The starting design is a 90-residue minibinder that lies against the VapC ribonuclease of Mycobacteriaceae, using its first and third helices. All structures and outcomes here are computed, with each effect inferred by comparing modelled complexes, and none has been measured.

Target sequence: MGRSSTTTRSGSYGLAINAEHVLVDTSAALALAQRENPFHRAARARLLSCRRGMSGHAAVELLSVLTRLPPPQRLSPAAALRLEVTNFPDSRFLSATDTADLLQEFVQAGLAGGALYDGLVGAAAREHKLPLITCDRRAEPTYRVLGVTYELLLPHGGAT

Starting design: GKEERREKLEKLVAKFEEEVDELEDKADKVLKSGDKEEIKKVLEEAEKAVKEMGEALAEFEEFKDEKVYDELAFFYGLANWVYELLKENA

In silico complex, binder last:
């Protein structure tokens, strides 16, 4: 929950409540970007008042997806990058250091194939101790096994 | 004072939400039609909105850590999305 921080009384004036910092995976970013996406309303409602960033590998995935959509939705790489940075200015990435340990963790957790990329996304959010917003139910097992703090959006209305 | 300026920003954000909703509706229609002249007209509107919202971000930077400022940045981001899509198809 974003800090709409309501402190009674002596606090109301400084209540300009500091915005929650959240990370998104590619599913949530696309949900926000695409008005016809079944999660669009939920993403819009959830992200409206937040500081927003892409989580790790999801930054690369979003750029890849946006440059491959069919016209008229397709964007040049330069335009896609501008939109990603503008809409997700507070991204967080894995530090360079523990790749061998992280890969070992992924293997021990049973991650394979595409789930390994969900692992990279989740690991970035975990490293920075930020909640990860996702629309992708298929990624949930990966995020759970890695101990990621995440929130799954529901289609239409963004109820939690 | 600062509270008065915050209230001014809140009203401005509400205005920008309406502008973004209108732009998104117009953009959807013209992009589906493929009519280059109509796309260019809406592109001009989107460019104006992006400029307006960008100027507001600069003007109200003192509120940069507050929710209302993040709401402004949110609509600025959506307006930019409309602008870039129209530009790619103009």
């Amino acid at each position: 929950m974003g800090r709409s921080s309501t402190t009674t009384r002596s606090g109301s004036y400084g209540l300009a409540i500091n915005a929650e910092h959240v990370l998104v995976d590619t599913s949530a970013a696309l949900a926000l970007a695409q008005r016809e996406n079944p999660f669009h309303r939920a993403a819009r409602a959830r992200l409206l008042s937040c500081r927003r960033g892409m989580s790790g590998h999801a930054a690369v995935e979003l750029l890849s997806v946006l440059t491959r959509l069919p016209p008229p939705q397709r964007l040049s790489p330069a335009a896609a990058l501008r939109l990603e940075v503008t809409n997700f200015p507070d991204s967080r990435f894995l530090s360079a250091t523990d790749t061998a340990d992280l890969l070992q963790e992924f293997v021990q957790a049973g991650l394979a194939g595409g789930a390994l990329y969900d692992g990279l996304v989740g690991a970035a959010a975990r490293e920075h101790k930020l909640p990860l917003i996702t629309c992708d139910r298929r990624a949930e097992p990966t995020y759970r096994v890695l101990g990621v703090t995440y929130e799954l959006l529901l289609p239409h209305g963004g109820a939690t | 004072g600062k509270e008065e300026r915050r209230e001014k920003l809140e009203k401005l954000v509400a205005k920008f939400e309406e502008e973004v909703d209108e732009l998104e509706d117009k953009a959807d229609k013209v992009l589906k039609s493929g009519d280059k002249e109509e796309i260019k007209k809406v592109l001009e509107e989107a460019e104006k909105a992006v400029k307006e919202m960008g100027e507001a971000l600069a003007e109200f930077e003192e509120f940069k850590d507050e929710k209302v400022y993040d709401e402004l940045a949110f609509f600025y981001g959506l307006a930019n999305w409309v602008y870039e899509l129209l530009k790619e198809n103009a």

On the binder's first helix, Asp21, Glu24, Asp25 and Asp28 form an acidic stripe that pairs with target Arg35 and Arg44. The third helix makes most of the other contacts. At its beginning, Lys67, Asp70 and Glu71 meet the target around Ala19 and Ser49. In the middle, Phe74, Phe75 and Leu78 cover a patch including target Leu32 and Leu48, while Gly77 and Trp81 lie against target Asn87. Near the end, binder Glu84 forms a salt bridge with target Arg82. This design is the first running best, and substitutions are numbered along the binder.

The first mutant combines Glu71 to Phe with Trp81 to Tyr, and is expected to be a weaker binder. Phe71 still rests on target Leu48 and Ser49 but cannot make the glutamate's hydrogen bond to Ser49. Tyr81 keeps the tryptophan's contacts with target Ala33 and Leu83 and loses those with Leu66 and Asn87. Either change could be responsible, and neither is kept.

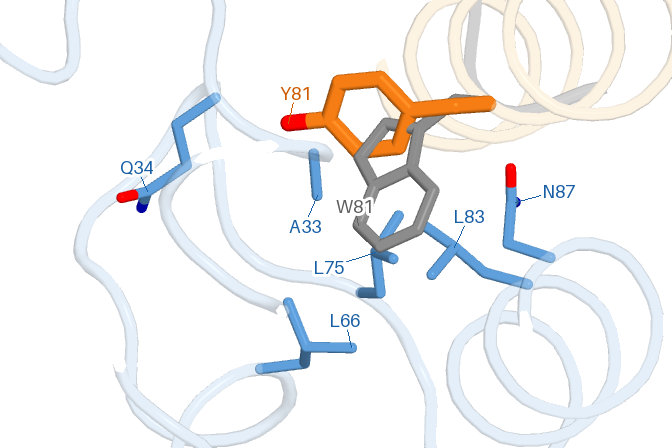
Trp81 to Tyr near target Ala33, Leu66, Leu83 and Asn87, with the old side chain in gray, the new one in orange and target residues in blue. Each close-up shows one of several predicted models, with close polar atoms joined by dashes; some don't hold up in repeat predictions, and the text doesn't count them.

With Glu10 to Lys, predicted binding is essentially unchanged. Neither side chain makes a lasting contact with the target, which probably explains why the charge reversal matters so little. The hydrogen bond from binder Glu71 to target Ser49 also disappears, at no evident cost. The starting design remains the running best.

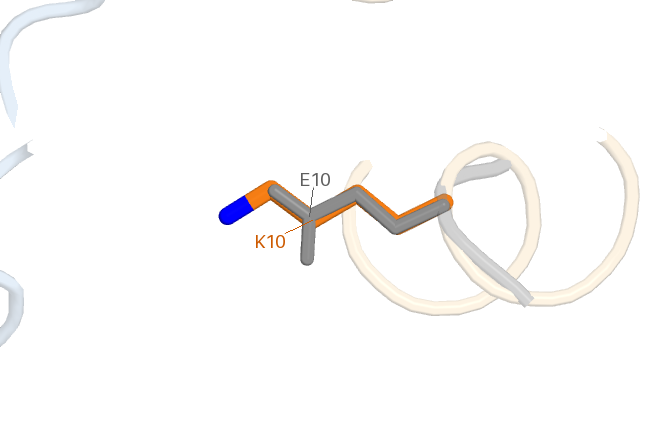
Glu10 to Lys, with no target residue near enough to be drawn.

Replacing Trp81 with Thr improves predicted binding. The smaller residue gives up target Leu66, retains Ala33 and Leu83, and hydrogen-bonds to Asn87, which the tryptophan only leaned on. Threonine offers a methyl group and a hydroxyl close to the backbone, a plausible match for a site that mixes nonpolar side chains with an amide. The first helix also adjusts, with binder Glu24 gaining a hydrogen bond to target His40 and binder Asp28 losing its salt bridge to Arg35. This mutant becomes the running best.

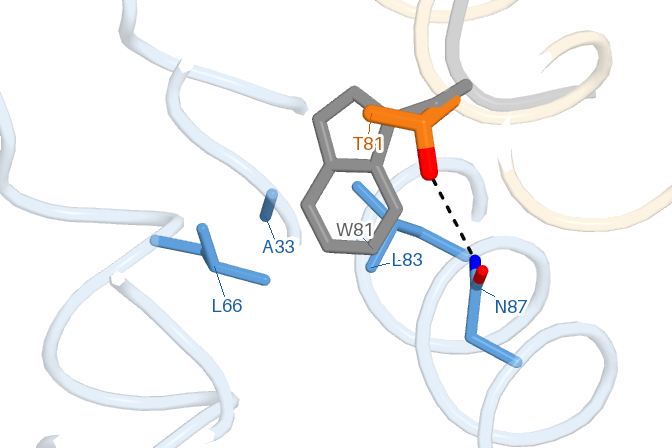
Trp81 to Thr beside target Ala33, Leu66, Leu83 and Asn87.

Gly77 to Val together with Glu84 to Leu is expected to give a much weaker binder. The complex cannot be modelled with confidence, so the new contacts are unknown. In the running best, the backbone of Gly77 hydrogen-bonds to target Asn87, and Glu84 touches target Ala79 while pairing with Arg82. A branched valine may obstruct the close approach that glycine allows, and leucine cannot form the salt bridge. Their effects cannot be separated, and both are discarded.

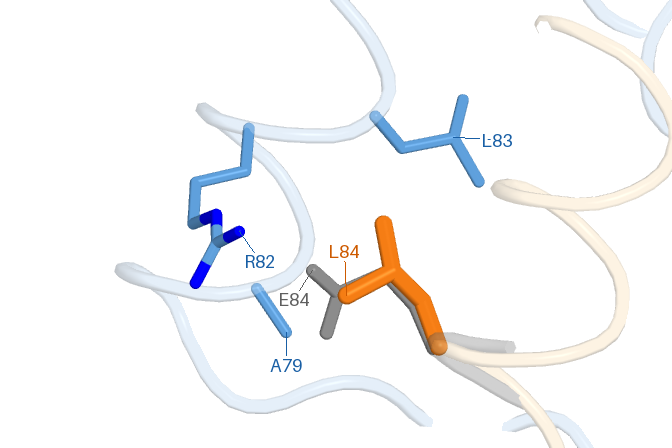
Glu84 to Leu, shown with target Ala79, Arg82 and Leu83.

When Glu84 alone is changed to Pro, predicted binding is reduced. Proline still touches target Ala79 but has no contact with Arg82, and new contacts to that arginine from binder Asn80 and Tyr83 do not appear to compensate. The lost charge pair is a likely cause, although proline can also distort a helix. Glu84 stays.

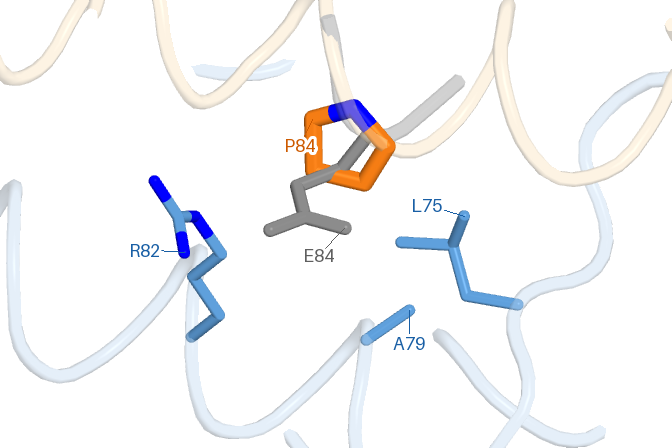
Glu84 to Pro, shown with target Leu75, Ala79 and Arg82.

A mutant carrying Glu17 to Met and Asp70 to Arg shows no clear change in predicted binding. Glu17 forms a salt bridge with target Arg9 in the running best, whereas Met17 only grazes Arg44. Arg70 keeps the aspartate's contact with target Ala19 and adds a hydrogen bond to the backbone of Ser49. The loss and gain may offset each other, or both may be minor. The pair is not adopted.

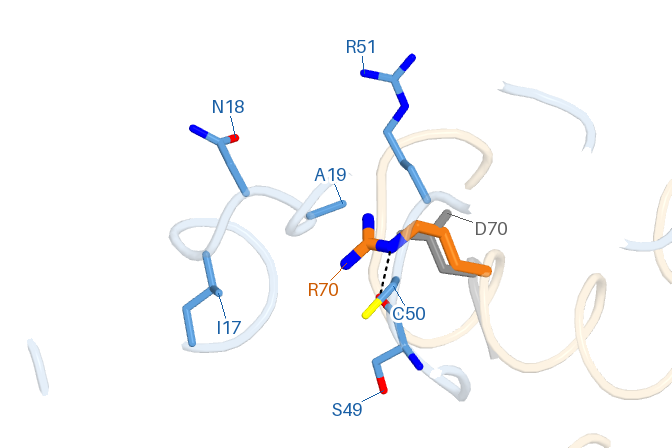
Asp70 to Arg among target Ile17, Asn18, Ala19, Ser49, Cys50 and Arg51.

For Tyr76 to Gln with Glu84 to Arg, predicted binding is sharply reduced. No reliable docked arrangement emerges, leaving only the old contacts to reason from. Glutamine removes the ring that rested on target Thr86, and arginine puts a positive charge where a glutamate paired with target Arg82. Repulsion would be consistent with the other mutants that replace Glu84, though this pair does not isolate it. The running best stands.

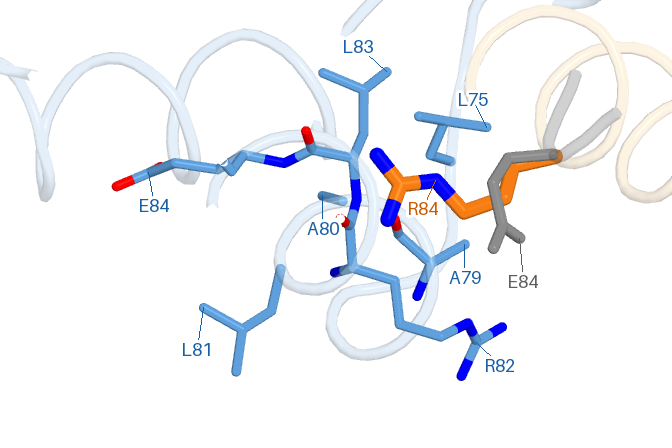
Glu84 to Arg, with the mutant laid onto the earlier design's pose, near target Leu75, Ala79, Arg82 and Leu83.

Tyr76 to His leaves predicted binding about the same. Histidine only brushes target Thr86, so the tyrosine's fuller contact seems to contribute little. This points toward Arg84 as the larger problem in the preceding mutant, although glutamine at position 76 is untested alone. Tyr76 is retained.

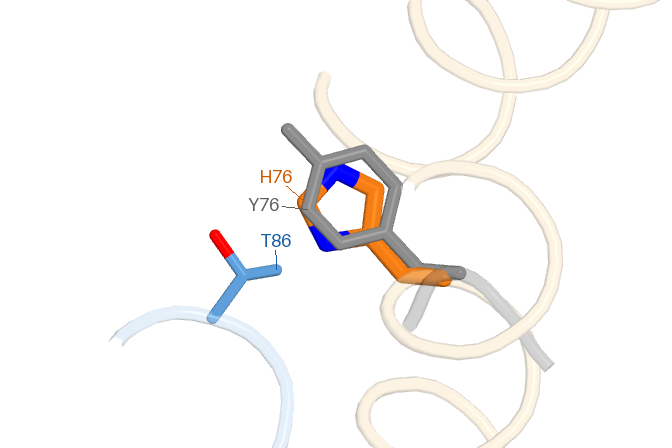
Tyr76 to His next to target Thr86.

Glu10 to Lys combined with Asp70 to Gln is expected to produce a stronger binder. Glu10 touches target Tyr13 in the running best, while Lys10 has no persistent partner. Gln70 extends the aspartate's contact with target Ala19 to Ser49, Cys50 and Arg51. Nearby, binder Asp65 gains a backbone-to-backbone hydrogen bond with Ala19, and on the first helix Glu24 and Asp28 recover their interactions with target Arg35 while releasing His40 and Glu36.

Because Lys10 alone was neutral in the starting design, Gln70 is the likelier contributor, though it is never tested separately. Its longer, uncharged side chain may lie along this stretch more comfortably than aspartate, and length alone seems insufficient, given the earlier mutant containing Arg70. Both substitutions join Thr81 in the running best.

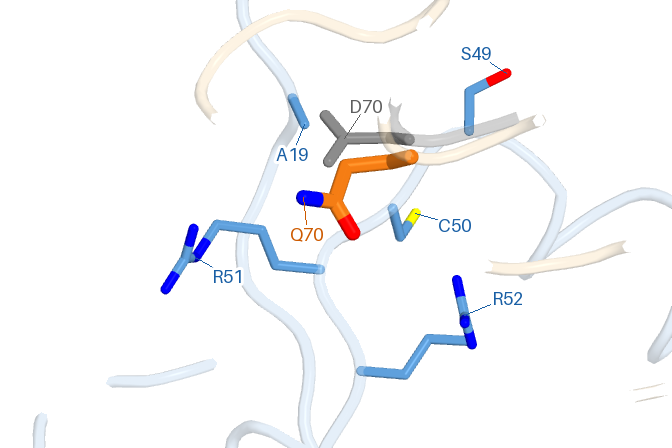
Asp70 to Gln alongside target Ala19, Ser49, Cys50, Arg51 and Arg52.

Predicted binding is unaffected by Lys67 to Glu. The lysine hydrogen-bonds to the backbone of target Ala16, makes a backbone-to-backbone hydrogen bond with Ile17, and lies across Ile17, Asn18, Ala19 and Ser49. Glutamate loses Ala16 and Asn18 but preserves the rest, suggesting that the sign of the charge is unimportant here. Lys67 is kept.

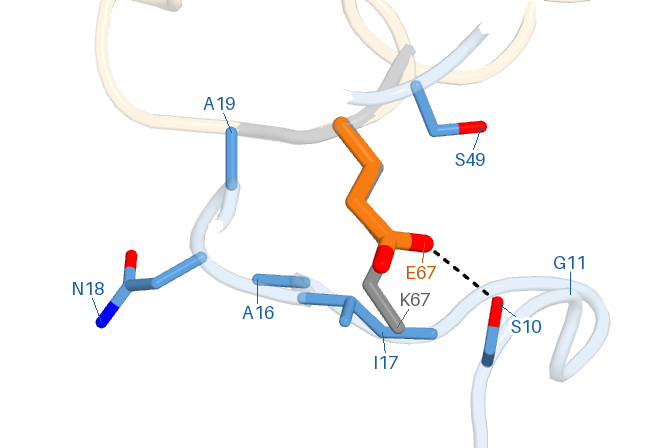
Lys67 to Glu near target Ala16, Ile17, Asn18, Ala19 and Ser49.

The Lys64 to Glu mutant is expected to bind about as well as the running best. In this binder loop, lysine scarcely reaches target Arg51, whereas glutamate settles against it and forms a salt bridge. The new contact looks favorable and does not explain the lack of benefit, though exposed salt bridges often add little. The substitution is not carried forward.

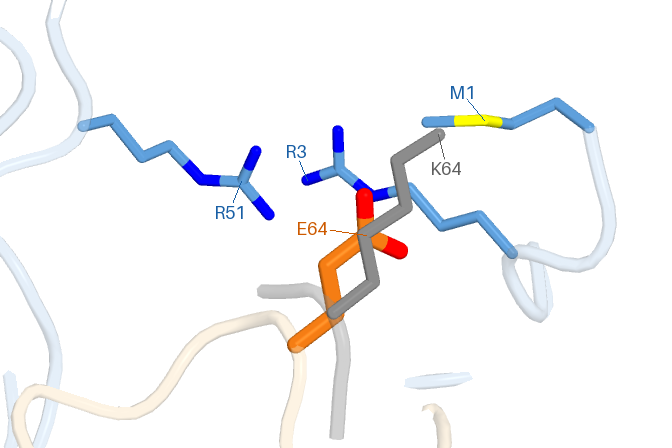
Lys64 to Glu, shown with target Met1, Arg3 and Arg51.

Changing Lys67 to Met makes no appreciable difference to predicted binding. Like glutamate, methionine loses target Ala16 and Asn18, stays against Ile17, Ala19 and Ser49, and preserves the backbone hydrogen bond to Ile17. The position apparently needs no charge at all, and the running best is unaltered.

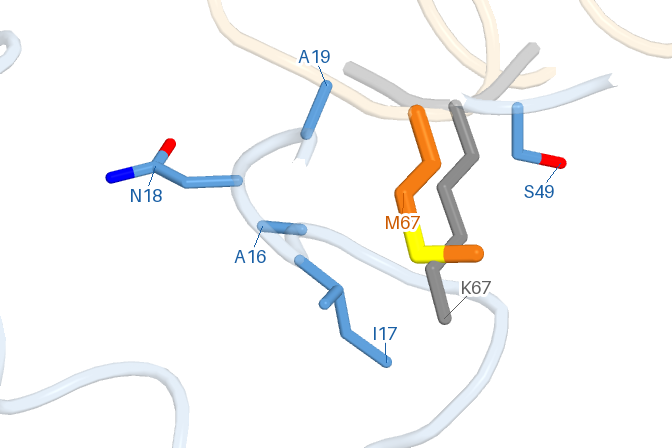
Lys67 to Met near target Ala16, Ile17, Asn18, Ala19 and Ser49.

With Lys32 to Gln, predicted binding is unchanged. Lys32 paired with target Glu36 in the starting design but is only marginally in contact with it in the running best, and glutamine makes no regular contact. There seems to be little to lose at this edge of the interface. Lys32 remains.

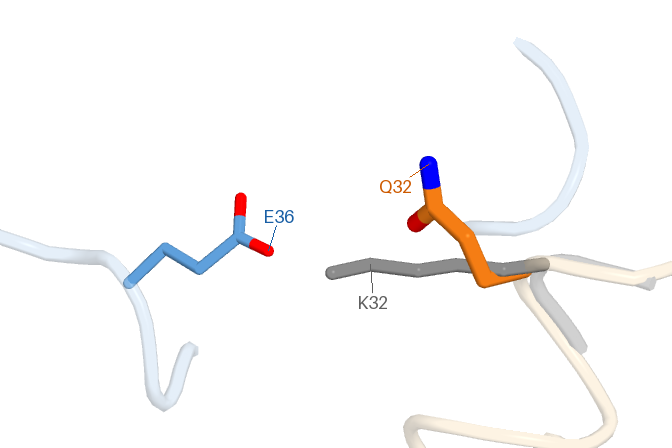
Lys32 to Gln opposite target Glu36.

Lys67 to Ala yields a mutant of similar predicted strength. Of the lysine's partners, alanine retains only target Ile17, which it touches and binds through the backbone hydrogen bond. That bond survives with every residue tried here, so the position of the main chain probably matters more than the side chain. The substitution is set aside.

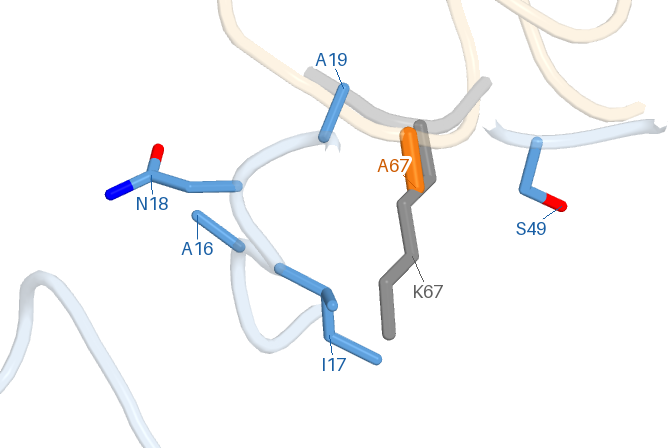
Lys67 to Ala near target Ala16, Ile17, Asn18, Ala19 and Ser49.

Combining Glu71 to Asn with Gly77 to Phe greatly reduces predicted binding. Asn71 packs less against target Ser49 but keeps the hydrogen bond to it and the contact with Leu48. Phe77 spreads over target Arg52, Thr86, Asn87 and Pro89, yet the backbone hydrogen bond to Asn87 is gone. Farther away, binder Glu24 and Asp28 lose interactions with target Arg35, and binder Glu84 leaves Ala79. The ring may wedge the helix out of place despite its added contacts, a reading that also fits the mutant containing Val77, although neither isolates the position. Both substitutions are dropped.

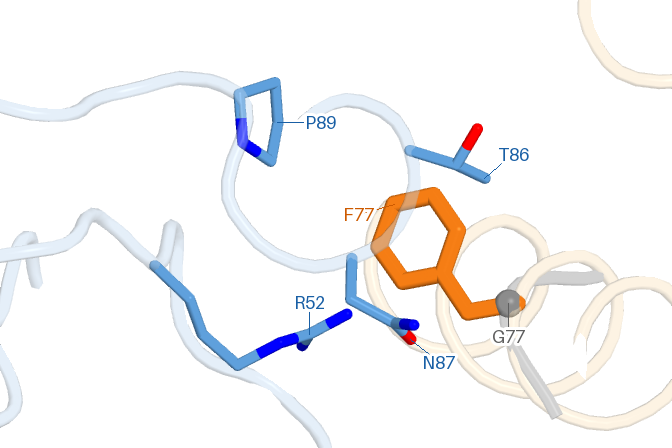
Gly77 to Phe against target Arg52, Thr86, Asn87 and Pro89.

Predicted binding holds steady when Phe74 becomes Val. The phenylalanine touches target Leu32, Arg44, Leu47, Leu48 and Arg52, while valine reaches only Leu48 and Arg52. Its neighbors may compensate, since binder Leu78 now contacts Arg44 and binder Gln70 hydrogen-bonds to Arg52. A smaller hydrophobic residue is tolerated, but Phe74 stays in the running best.

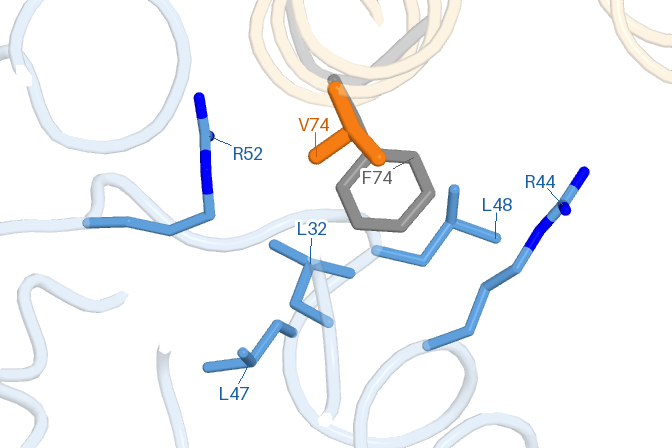
Phe74 to Val facing target Leu32, Arg44, Leu47, Leu48 and Arg52.

Leu78 to Arg with Lys87 to Phe is expected to be neither stronger nor weaker. Arg78 keeps the leucine's contact with target Leu32 and adds a hydrogen bond to its backbone, but brings a positive charge close to target Arg44. Phe87 removes the lysine's like-charge approach to target Arg82 without finding a stable contact of its own. These effects may cancel, and neither substitution is kept.

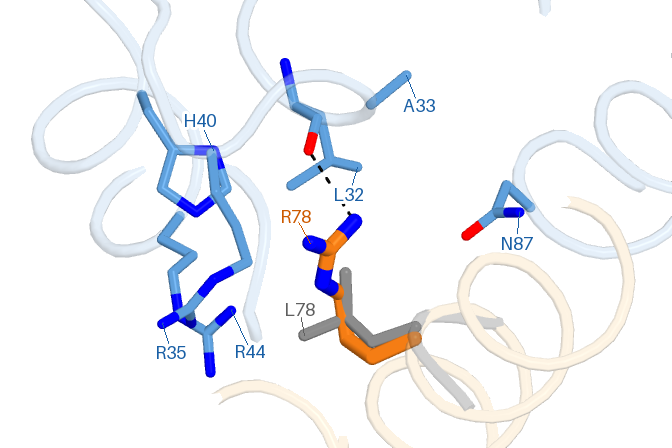
Leu78 to Arg near target Leu32, Ala33, Arg35, His40, Arg44 and Asn87.

The best design overall carries Glu10 to Lys, Asp70 to Gln and Trp81 to Thr. It is expected to be a much stronger binder than the starting design, and its interface is modelled with confidence.

Final design: GKEERREKLKKLVAKFEEEVDELEDKADKVLKSGDKEEIKKVLEEAEKAVKEMGEALAEFEEFKDEKVYQELAFFYGLANTVYELLKENA

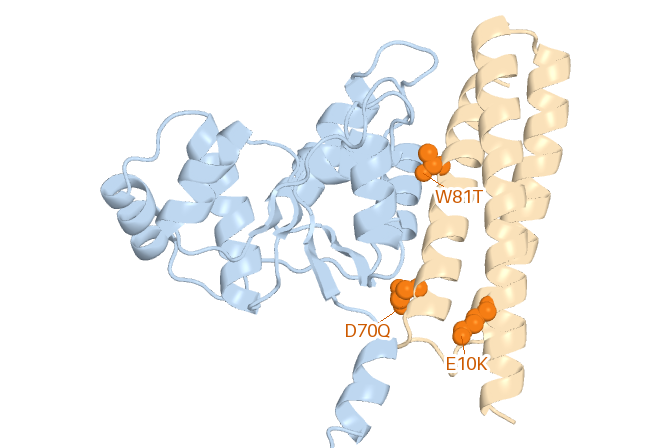
The whole final complex, with the target in pale blue, the binder in pale orange and the side chains that differ from the start as orange spheres.

For this target, the predictions favor a helix that passes close to target Asn87, with glycine at binder position 77 and a small hydrogen-bonding threonine at 81. They favor glutamate at 84, opposite target Arg82, and probably glutamine at 70, along target Ser49 to Arg51. Hydrophobic residues at 74, 75 and 78 cover target Leu32 and Leu48, with some latitude at 74 and apparently at 78. Acidic residues at 21, 24, 25 and 28 complement target Arg35 and Arg44, although none was substituted. Position 67 appears to serve mainly through its backbone, and positions 10, 32, 64 and 76 tolerate the changes that were tried singly. The changes to avoid are proline at 84 and, on the evidence of paired substitutions, bulk at 77, leucine or arginine at 84, and the combination of Phe71 with Tyr81.